A histidine on a helix, flanked by leucines and basic side chains, sits in the middle of this site on a bacterial HepT-like domain-containing protein. The binder is a nanobody, numbered sequentially rather than by an antibody scheme. Every gain, loss and tie below, like every structure, is computed rather than measured.

Target sequence: MSKDELIEDIKIEIENLERLKEEMKVLLEKIGVQPGFVEIRAAASILHDFYSGVEKIFERIAINIDKNLPKGENCHIELLSQMAKPFPKIREPVISENLFQNLKEYLKFRHLFRHLYGFELKWDRFKELCIKLEDIFISLKSEIERFLKEKNCL

Starting nanobody: QVQLQESGGGLVQPGGSLRLSCAASGFTFSKSWMYWVRQAPEKGLEWVSTIFDDESSIYYKESVKGRFTVSRDNAKNTLYLQMNSLKPEDAAQYYCATDLNDPDGKEKIYRGQGTQVTVSS

A model of the two together, with the target as the first chain:
């Protein structure tokens, strides 16, 4: 994949994440004080899809820049960790340690969401992830755009 | 191959206690995210508890919080569920489970055969 194709592909995924963040914002405005069952499931689905989109961006960087996509049993956390660290002789970190710690909570939620039948995750447990999503998106976009500008000069 | 084997179930009176064990092999247990699920005759699979690889990230179904304690022993490749103050509604087949990527790169949930917990009134 060419450098320009990679950058454009990542920009498309950022646009998809922005749509998810806007969907969450609209949903939070409708919920008021306490969500019903349908709103809880919608919020959880948005969080799940958000992390999946973040992971697509990191997979593209791992494949096309690092030439090393984590595989095996624990690949999701290994991929996230790889983005927070310099890749020797290739690149500086894609994301900050602070963003890494925040995104890890979204990854943990993704795993909880996948294996919960009858969705038992209480609103109090994950509402903070929903409320913070806009700020997390803004940070992610800013840090990825900074990374792409730096890499583009190489 | 991934193997999970639950044990420690049995018959107990309401208010009693049981300790479930899950022996794991065929994968890197210390890096895995583990969870307990259960199935009662009139219900589908129901999540009970999750323990992440760092052990400080532990989650419980609300109805068992304060009564159940999940733990792991990475040296023995064993997951535990301490169940105290058991209620009739806790009676179920209990399974330990984990999420792993299979050789094709797809996420797959592995569960054992389960162990029966019966709470007689």
């Amino acid at each position: 994949m060419s450098k320009d194709e990679l950058i454009e592909d990542i920009k498309i995924e950022i646009e998809n994440l922005e749509r998810l963040k806007e969907e969450m914002k609209v949903l939070l405005e409708k919920i008021g004080v306490q969500p019903g069952f349908v709103e809880i499931r919608a919020a959880a689905s948005i969080l799940h899809d958000f992390y999946s989109g973040v992971e697509k961006i990191f997979e593209r960087i791992a494949i096309n820049i690092d030439k090393n996509l984590p595989k095996g049993e624990n690949c999701h956390i290994e991929l996230l960790s790889q983005m927070a660290k310099p890749f020797p002789k290739i690149r500086e970190p894609v994301i900050s340690e602070n963003l890494f710690q925040n995104l890890k909570e979204y990854l943990k939620f993704r795993h909880l969401f996948r294996h919960l039948y009858g969705f038992e995750l209480k609103w109090d447990r994950f509402k903070e992830l929903c409320i913070k999503l806009e700020d997390i998106f803004i940070s992610l976009k800013s840090e990825i755009e900074r990374f792409l500008k730096e890499k583009n000069c190489l | 191959q991934v193997q999970l084997q639950e044990s420690g179930g049995g018959l107990v009176q309401p208010g009693g206690s049981l300790r479930l064990s899950c022996a794991a092999s065929g994968f890197t247990f210390s890096k895995s995210w583990m969870y307990w699920v259960r199935q009662a005759p009139e219900k589908g699979l129901e999540w009970v508890s999750t323990i992440f690889d760092d052990e400080s990230s532990i989650y419980y179904k609300e109805s068992v919080k304060g009564r159940f304690t999940v733990s792991r022993d990475n040296a023995k490749n064993t997951l535990y569920l301490q169940m105290n103050s058991l209620k009739p509604e806790d009676a179920a087949q209990y399974y330990c489970a984990t999420d792993l990527n299979d050789p094709d790169g797809k996420e797959k949930i592995y569960r054992g055969q389960g162990t029966q917990v019966t709470v007689s009134s």

That histidine is the target's His111. Each variant makes swaps in the parent sequence, meaning the best nanobody so far.

The first variant combines Trp33Ile in CDR1 with Ser57Phe in CDR2. Trp33 lies against target Leu107 and His111, while Ser57 hydrogen-bonds to target Lys108. The pair ranks far worse, and no reliable complex emerges. Losing the aromatic ring at 33 may matter, but the two effects cannot be separated.

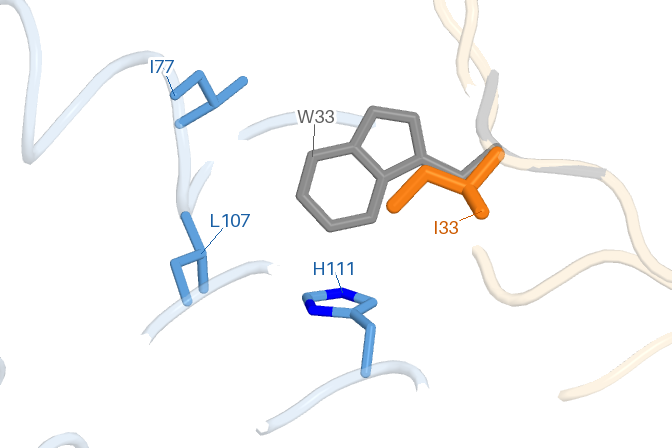
Trp33Ile laid onto the parent's pose, with the old side chain gray, the new one orange, and target Ile77, Leu107 and His111 blue. In every panel, a dashed line is a polar contact in that particular model; only those that persist from model to model count as bonds in the text.

Tyr59Met changes a CDR2 residue that rests on target Leu112. This variant is predicted to bind better and becomes the parent sequence. Methionine keeps Leu112 and also reaches target Phe119 and Arg125, perhaps because a flexible chain follows this surface more easily.

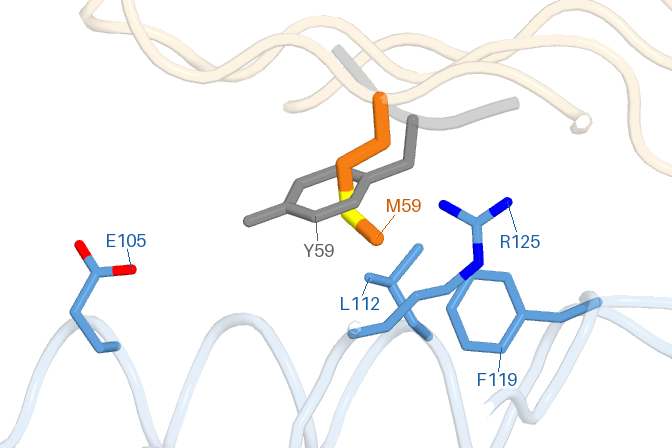
Tyr59Met beside target Leu112, Phe119 and Arg125.

Next, Ser57Phe joins Pro103Ser and Ile109Thr in CDR3. Ser57 bonds to target Lys108, Pro103 has no lasting partner, and Ile109 touches target His115. Predicted affinity is much lower, and the nanobody's placement is uncertain. Phe57, shared with the first variant and unable to make serine's hydrogen bond, is a suspect but is never tested alone.

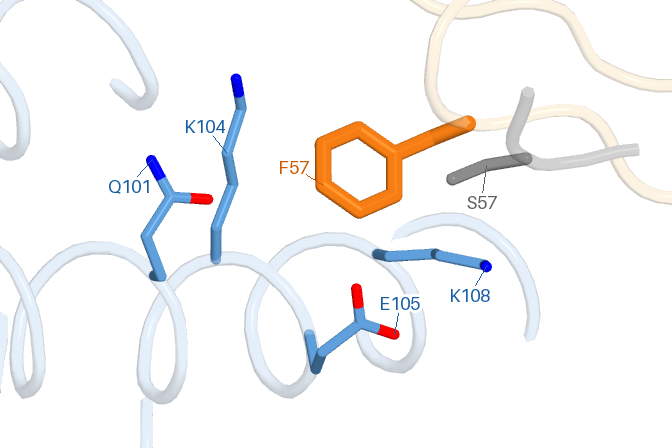
Ser57Phe near target Lys104, Glu105 and Lys108.

Met59Tyr with Ile109Thr replaces the methionine touching target Leu112, Phe119 and Arg125, and the isoleucine against target His115. The combination is expected to hurt. Tyr59 reaches only Leu112 and Thr109 has no stable contact, while binder Tyr35 and Thr50 pick up target His111. Undoing the earlier gain at 59 could explain the drop.

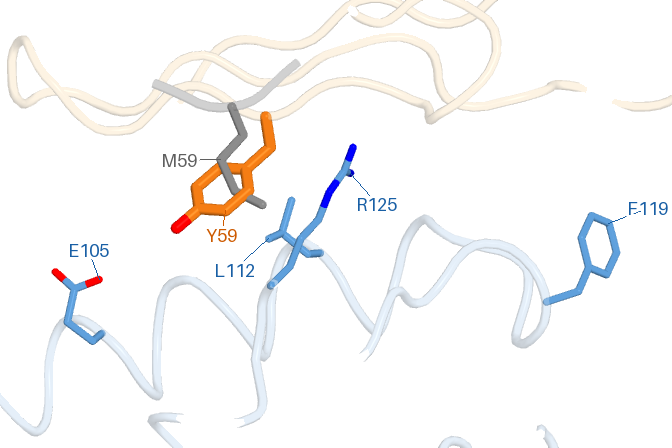
Met59Tyr beside target Leu112, Phe119 and Arg125.

Trp33Ser removes the ring covering target Leu107, Lys108 and His111. The variant is predicted to bind far more weakly and has no dependable pose. A small polar side chain probably leaves this stretch of helix uncovered.

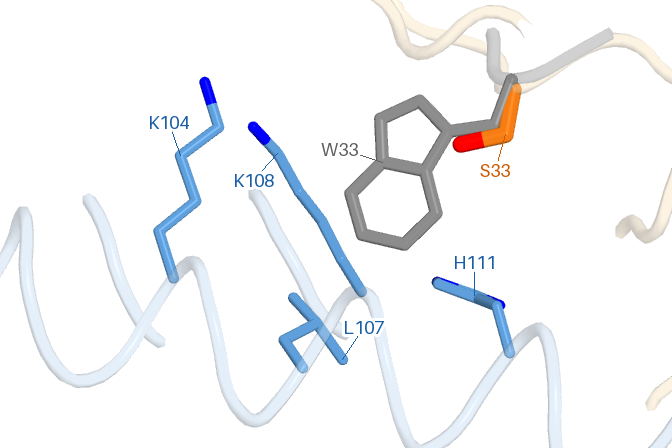
Trp33Ser facing target Leu107, Lys108 and His111.

Glu107His alters a CDR3 glutamate that forms salt bridges with target Arg110 and Arg114 and hydrogen bonds with target His76 and His115. It ranks far worse, with no convincing bound arrangement. A mostly neutral histidine is unlikely to replace a negative charge beside two arginines.

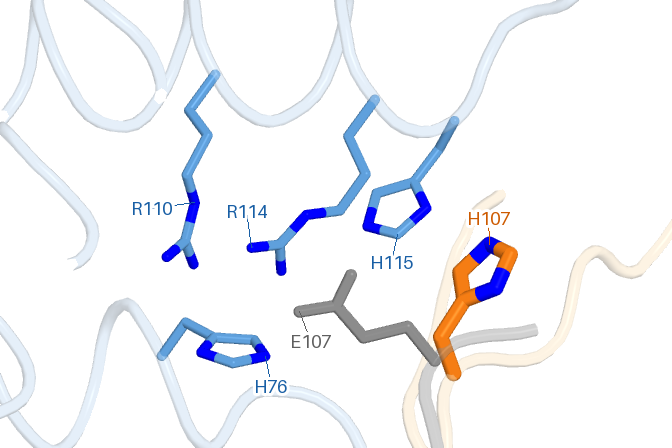
Glu107His among target His76, Arg110, Arg114 and His115.

Trp33Phe shrinks the ring lying on target Leu107, Lys108 and His111. Predicted affinity is about the same, so the parent sequence stays. Phe33 retains Lys108 and His111, and binder Lys31 gains a contact with target Asn74 and a salt bridge to Glu78. A smaller aromatic ring seems sufficient where serine is not.

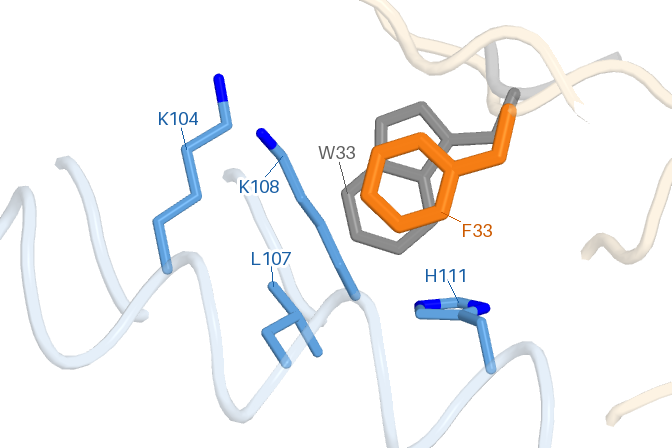
Trp33Phe facing target Leu107, Lys108 and His111.

Met59Thr comes with Asp99Leu in CDR3. Met59 spans target Leu112, Phe119 and Arg125, and Asp99 sits against target His115. This variant is predicted to bind worse. Thr59 only grazes Arg125, while Leu99 touches target His111 and His115. Either the shorter reach at 59 or the lost charge at 99 could be responsible.

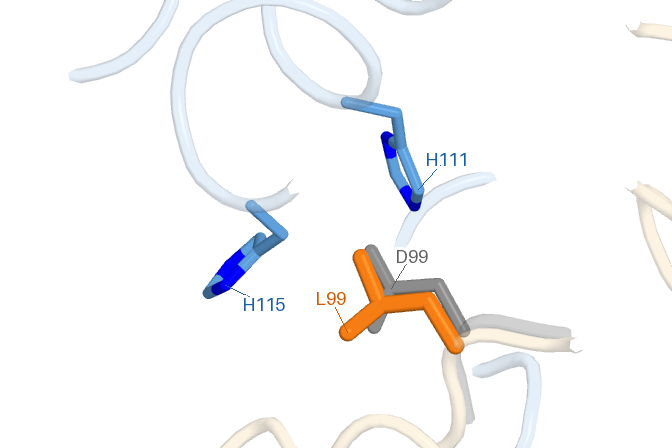
Asp99Leu beside target His111 and His115.

Ser32Thr, Leu100Tyr and Glu107Leu arrive together. Ser32 in CDR1 brushes target Asn74, Leu100 in CDR3 leans on target Glu73, and Glu107 engages target His76, Arg110, Arg114 and His115. The set is expected to hurt greatly, and its contacts cannot be placed reliably. As with Glu107His, lost salt bridges are a likely cause, though the other swaps may contribute.

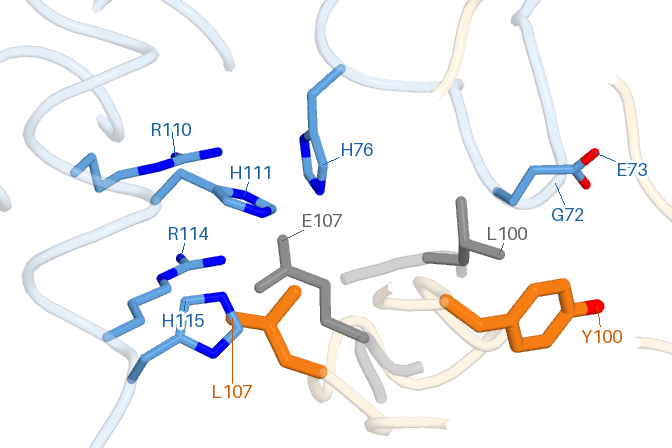
Glu107Leu and Leu100Tyr with target Glu73, His76, Arg110 and Arg114.

Another variant pairs Trp33Phe with Ile109Thr, changing the ring on target Leu107, Lys108 and His111 and the side chain on target His115. It is predicted to bind more tightly, and both swaps enter the parent sequence. The nanobody shifts: Phe33 keeps the tryptophan's partners, Thr109 has no regular partner, binder Tyr35 touches His111 and hydrogen-bonds to His115, and binder Val2 meets target Glu73. Since Trp33Phe alone is neutral, Thr109 appears to make the difference in this setting, possibly by letting the interface resettle around His115.

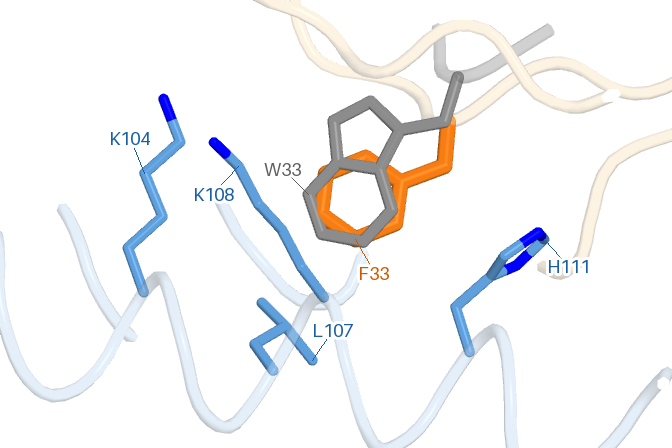
Trp33Phe with target Lys104, Leu107, Lys108 and His111.

Tyr35Met, Thr50Leu and Asp102Gly span all three CDRs. Tyr35 and Thr50 hydrogen-bond to target His115 and His111 respectively, while Asp102 skims the target's Gly72 to Asn74 loop. The variant ranks far worse. In an altered pose, Met35 touches His115, Leu50 meets target Leu112, Gly102 has no settled contact, and binder Phe33 leaves target Leu107 and Lys108. Losing the hydrogen bonds to the histidines plausibly contributes.

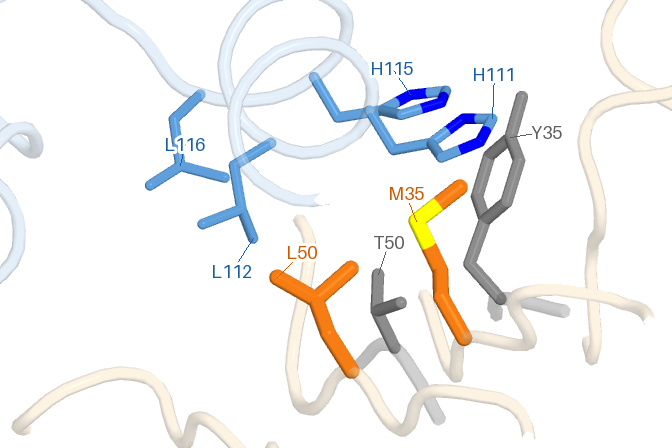
Tyr35Met and Thr50Leu near target His111, Leu112 and His115.

Asp53Tyr replaces a CDR2 aspartate that forms a salt bridge with target Lys104. Predicted affinity is far lower, and no trustworthy pose remains. Tyrosine cannot supply the charge pairing, and its bulk may also fit poorly.

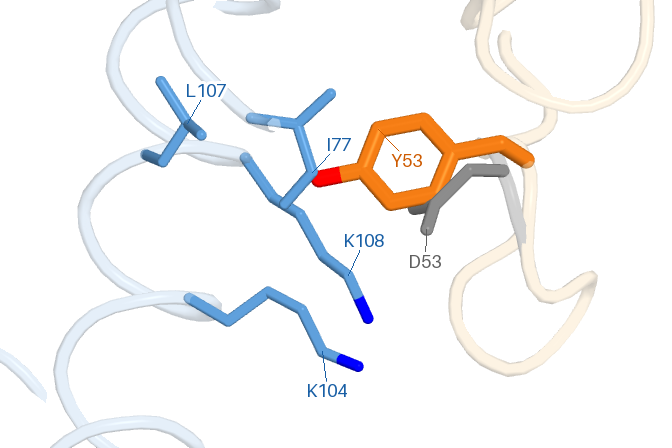
Asp53Tyr near target Lys104, Leu107 and Lys108.

Asp99Glu lengthens the CDR3 acid that hydrogen-bonds to target His115. The swap is expected to hurt badly. Glu99 keeps that bond, but contacts elsewhere rearrange: binder Phe52 loses target Leu112, for example, while binder Trp47 gains it. Length may matter here, although the contacts do not explain so large a drop.

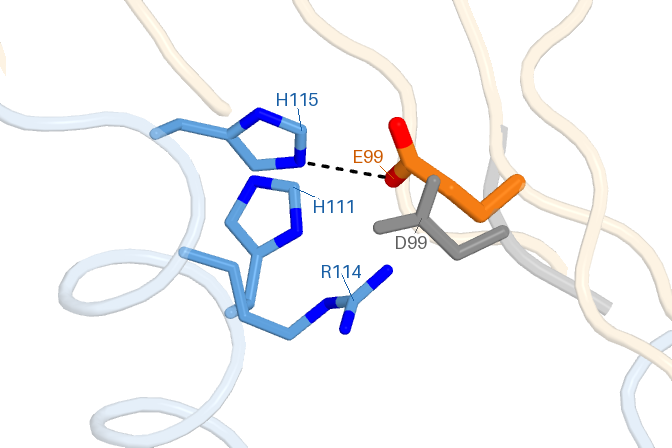
Asp99Glu beside target His111, Arg114 and His115.

Ser57Glu, Met59Tyr and Lys106Asn are tried together. Ser57 bonds to target Lys108, Met59 touches target Leu112 and Arg125, and Lys106 in CDR3 has no consistent contact. The variant ranks better and becomes the parent sequence. Glu57 forms a salt bridge with Lys108 despite the like charge of nearby target Glu105. Tyr59 now reaches both Leu112 and Arg125, and Asn106 remains unengaged. The salt bridge is a reasonable explanation, but no variant isolates it.

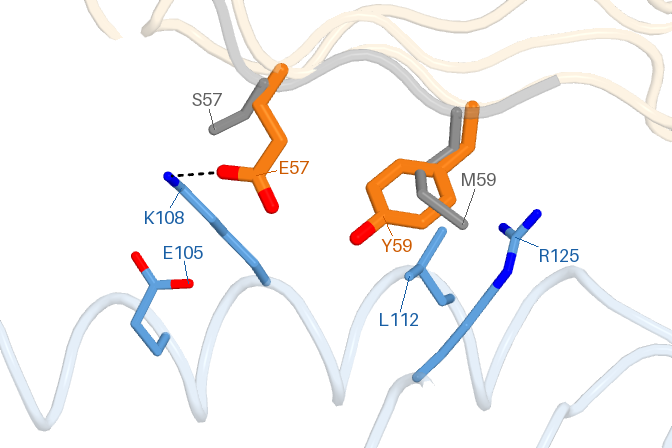
Met59Tyr and Ser57Glu with target Glu105, Lys108, Leu112 and Arg125.

Asp99Tyr with Glu107Tyr exchanges two CDR3 acids for rings. Asp99 bonds to target His115, and Glu107 to target His76, Arg110 and Arg114. The pair is predicted to bind far worse and yields no well-defined complex. This fits a preference for acids here, without showing how much each swap costs.

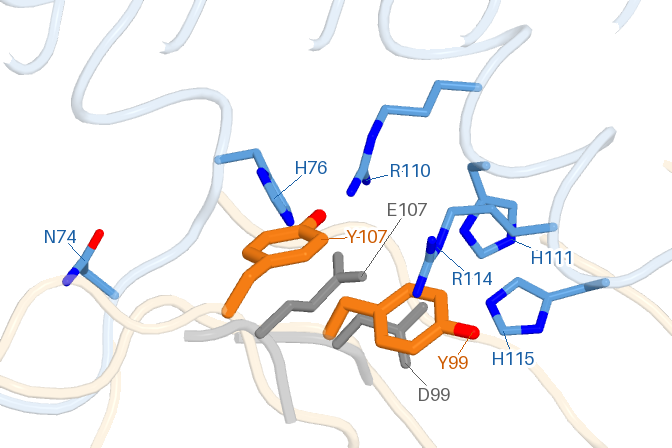
Glu107Tyr and Asp99Tyr laid onto the parent's pose, near target His76, Arg110, Arg114 and His115.

Glu57Phe accompanies Asn101Asp and Pro103Ser in CDR3. Glu57 pairs with target Lys108, Asn101 makes backbone hydrogen bonds with target Asn74, and Pro103 rests on target Gly72. Predicted affinity is much lower, leaving the binding mode unresolved. Every variant carrying Phe57 fares poorly, but a new charge and a lost proline could also unsettle CDR3.

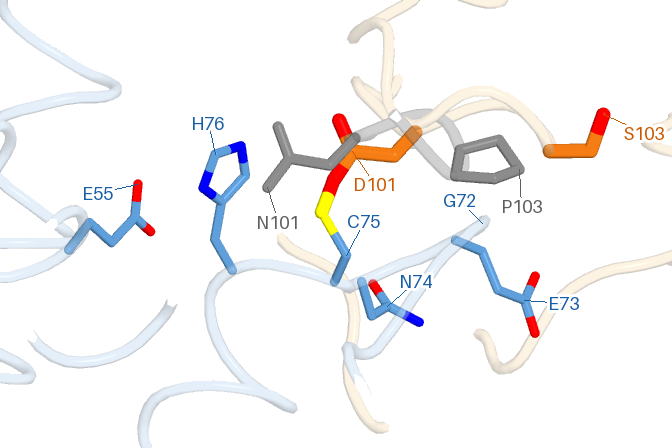
Asn101Asp and Pro103Ser along target Gly72, Glu73, Asn74 and Cys75.

The best design overall is the one produced by Ser57Glu, Met59Tyr and Lys106Asn. It differs from the start by Trp33Phe, Ser57Glu, Lys106Asn and Ile109Thr, with position 59 back at tyrosine. It ranks far better than the starting nanobody, and its interface is predicted with confidence.

Final nanobody: QVQLQESGGGLVQPGGSLRLSCAASGFTFSKSFMYWVRQAPEKGLEWVSTIFDDESEIYYKESVKGRFTVSRDNAKNTLYLQMNSLKPEDAAQYYCATDLNDPDGNEKTYRGQGTQVTVSS

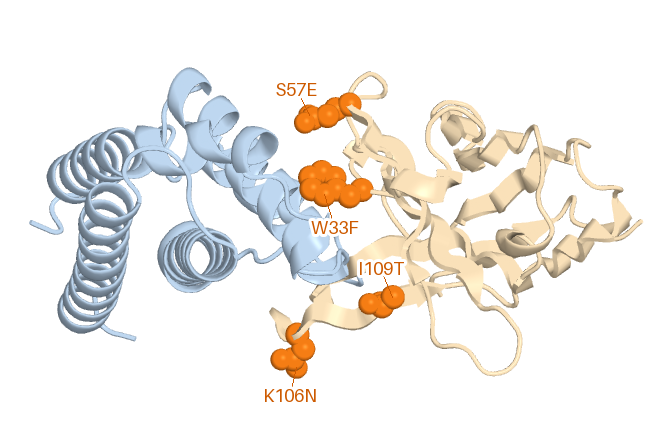
The whole final complex, with the target pale blue, the binder pale orange and the side chains that differ from the start as orange spheres.

The predictions favor a binder that meets this target's basic helix with acids: Glu107 against target Arg110 and Arg114, Asp53 against target Lys104 and, less certainly, Glu57 against target Lys108. Around target His111 and His115, they favor an aromatic ring at binder position 33 and hydrogen bonds from Tyr35, Thr50 and the short Asp99. Threonine is preferred at binder position 109, at least alongside Phe33. Position 59 appears to suit methionine or tyrosine when the side chain reaches both target Leu112 and Arg125.

The clearest swaps to avoid are Trp33Ser, Asp53Tyr, Asp99Glu and Glu107His, each expected to hurt greatly on its own. On the weaker evidence of combined swaps, the predictions also disfavor other uncharged residues at 107, phenylalanine at 57, and nonpolar replacements at 35 and 50.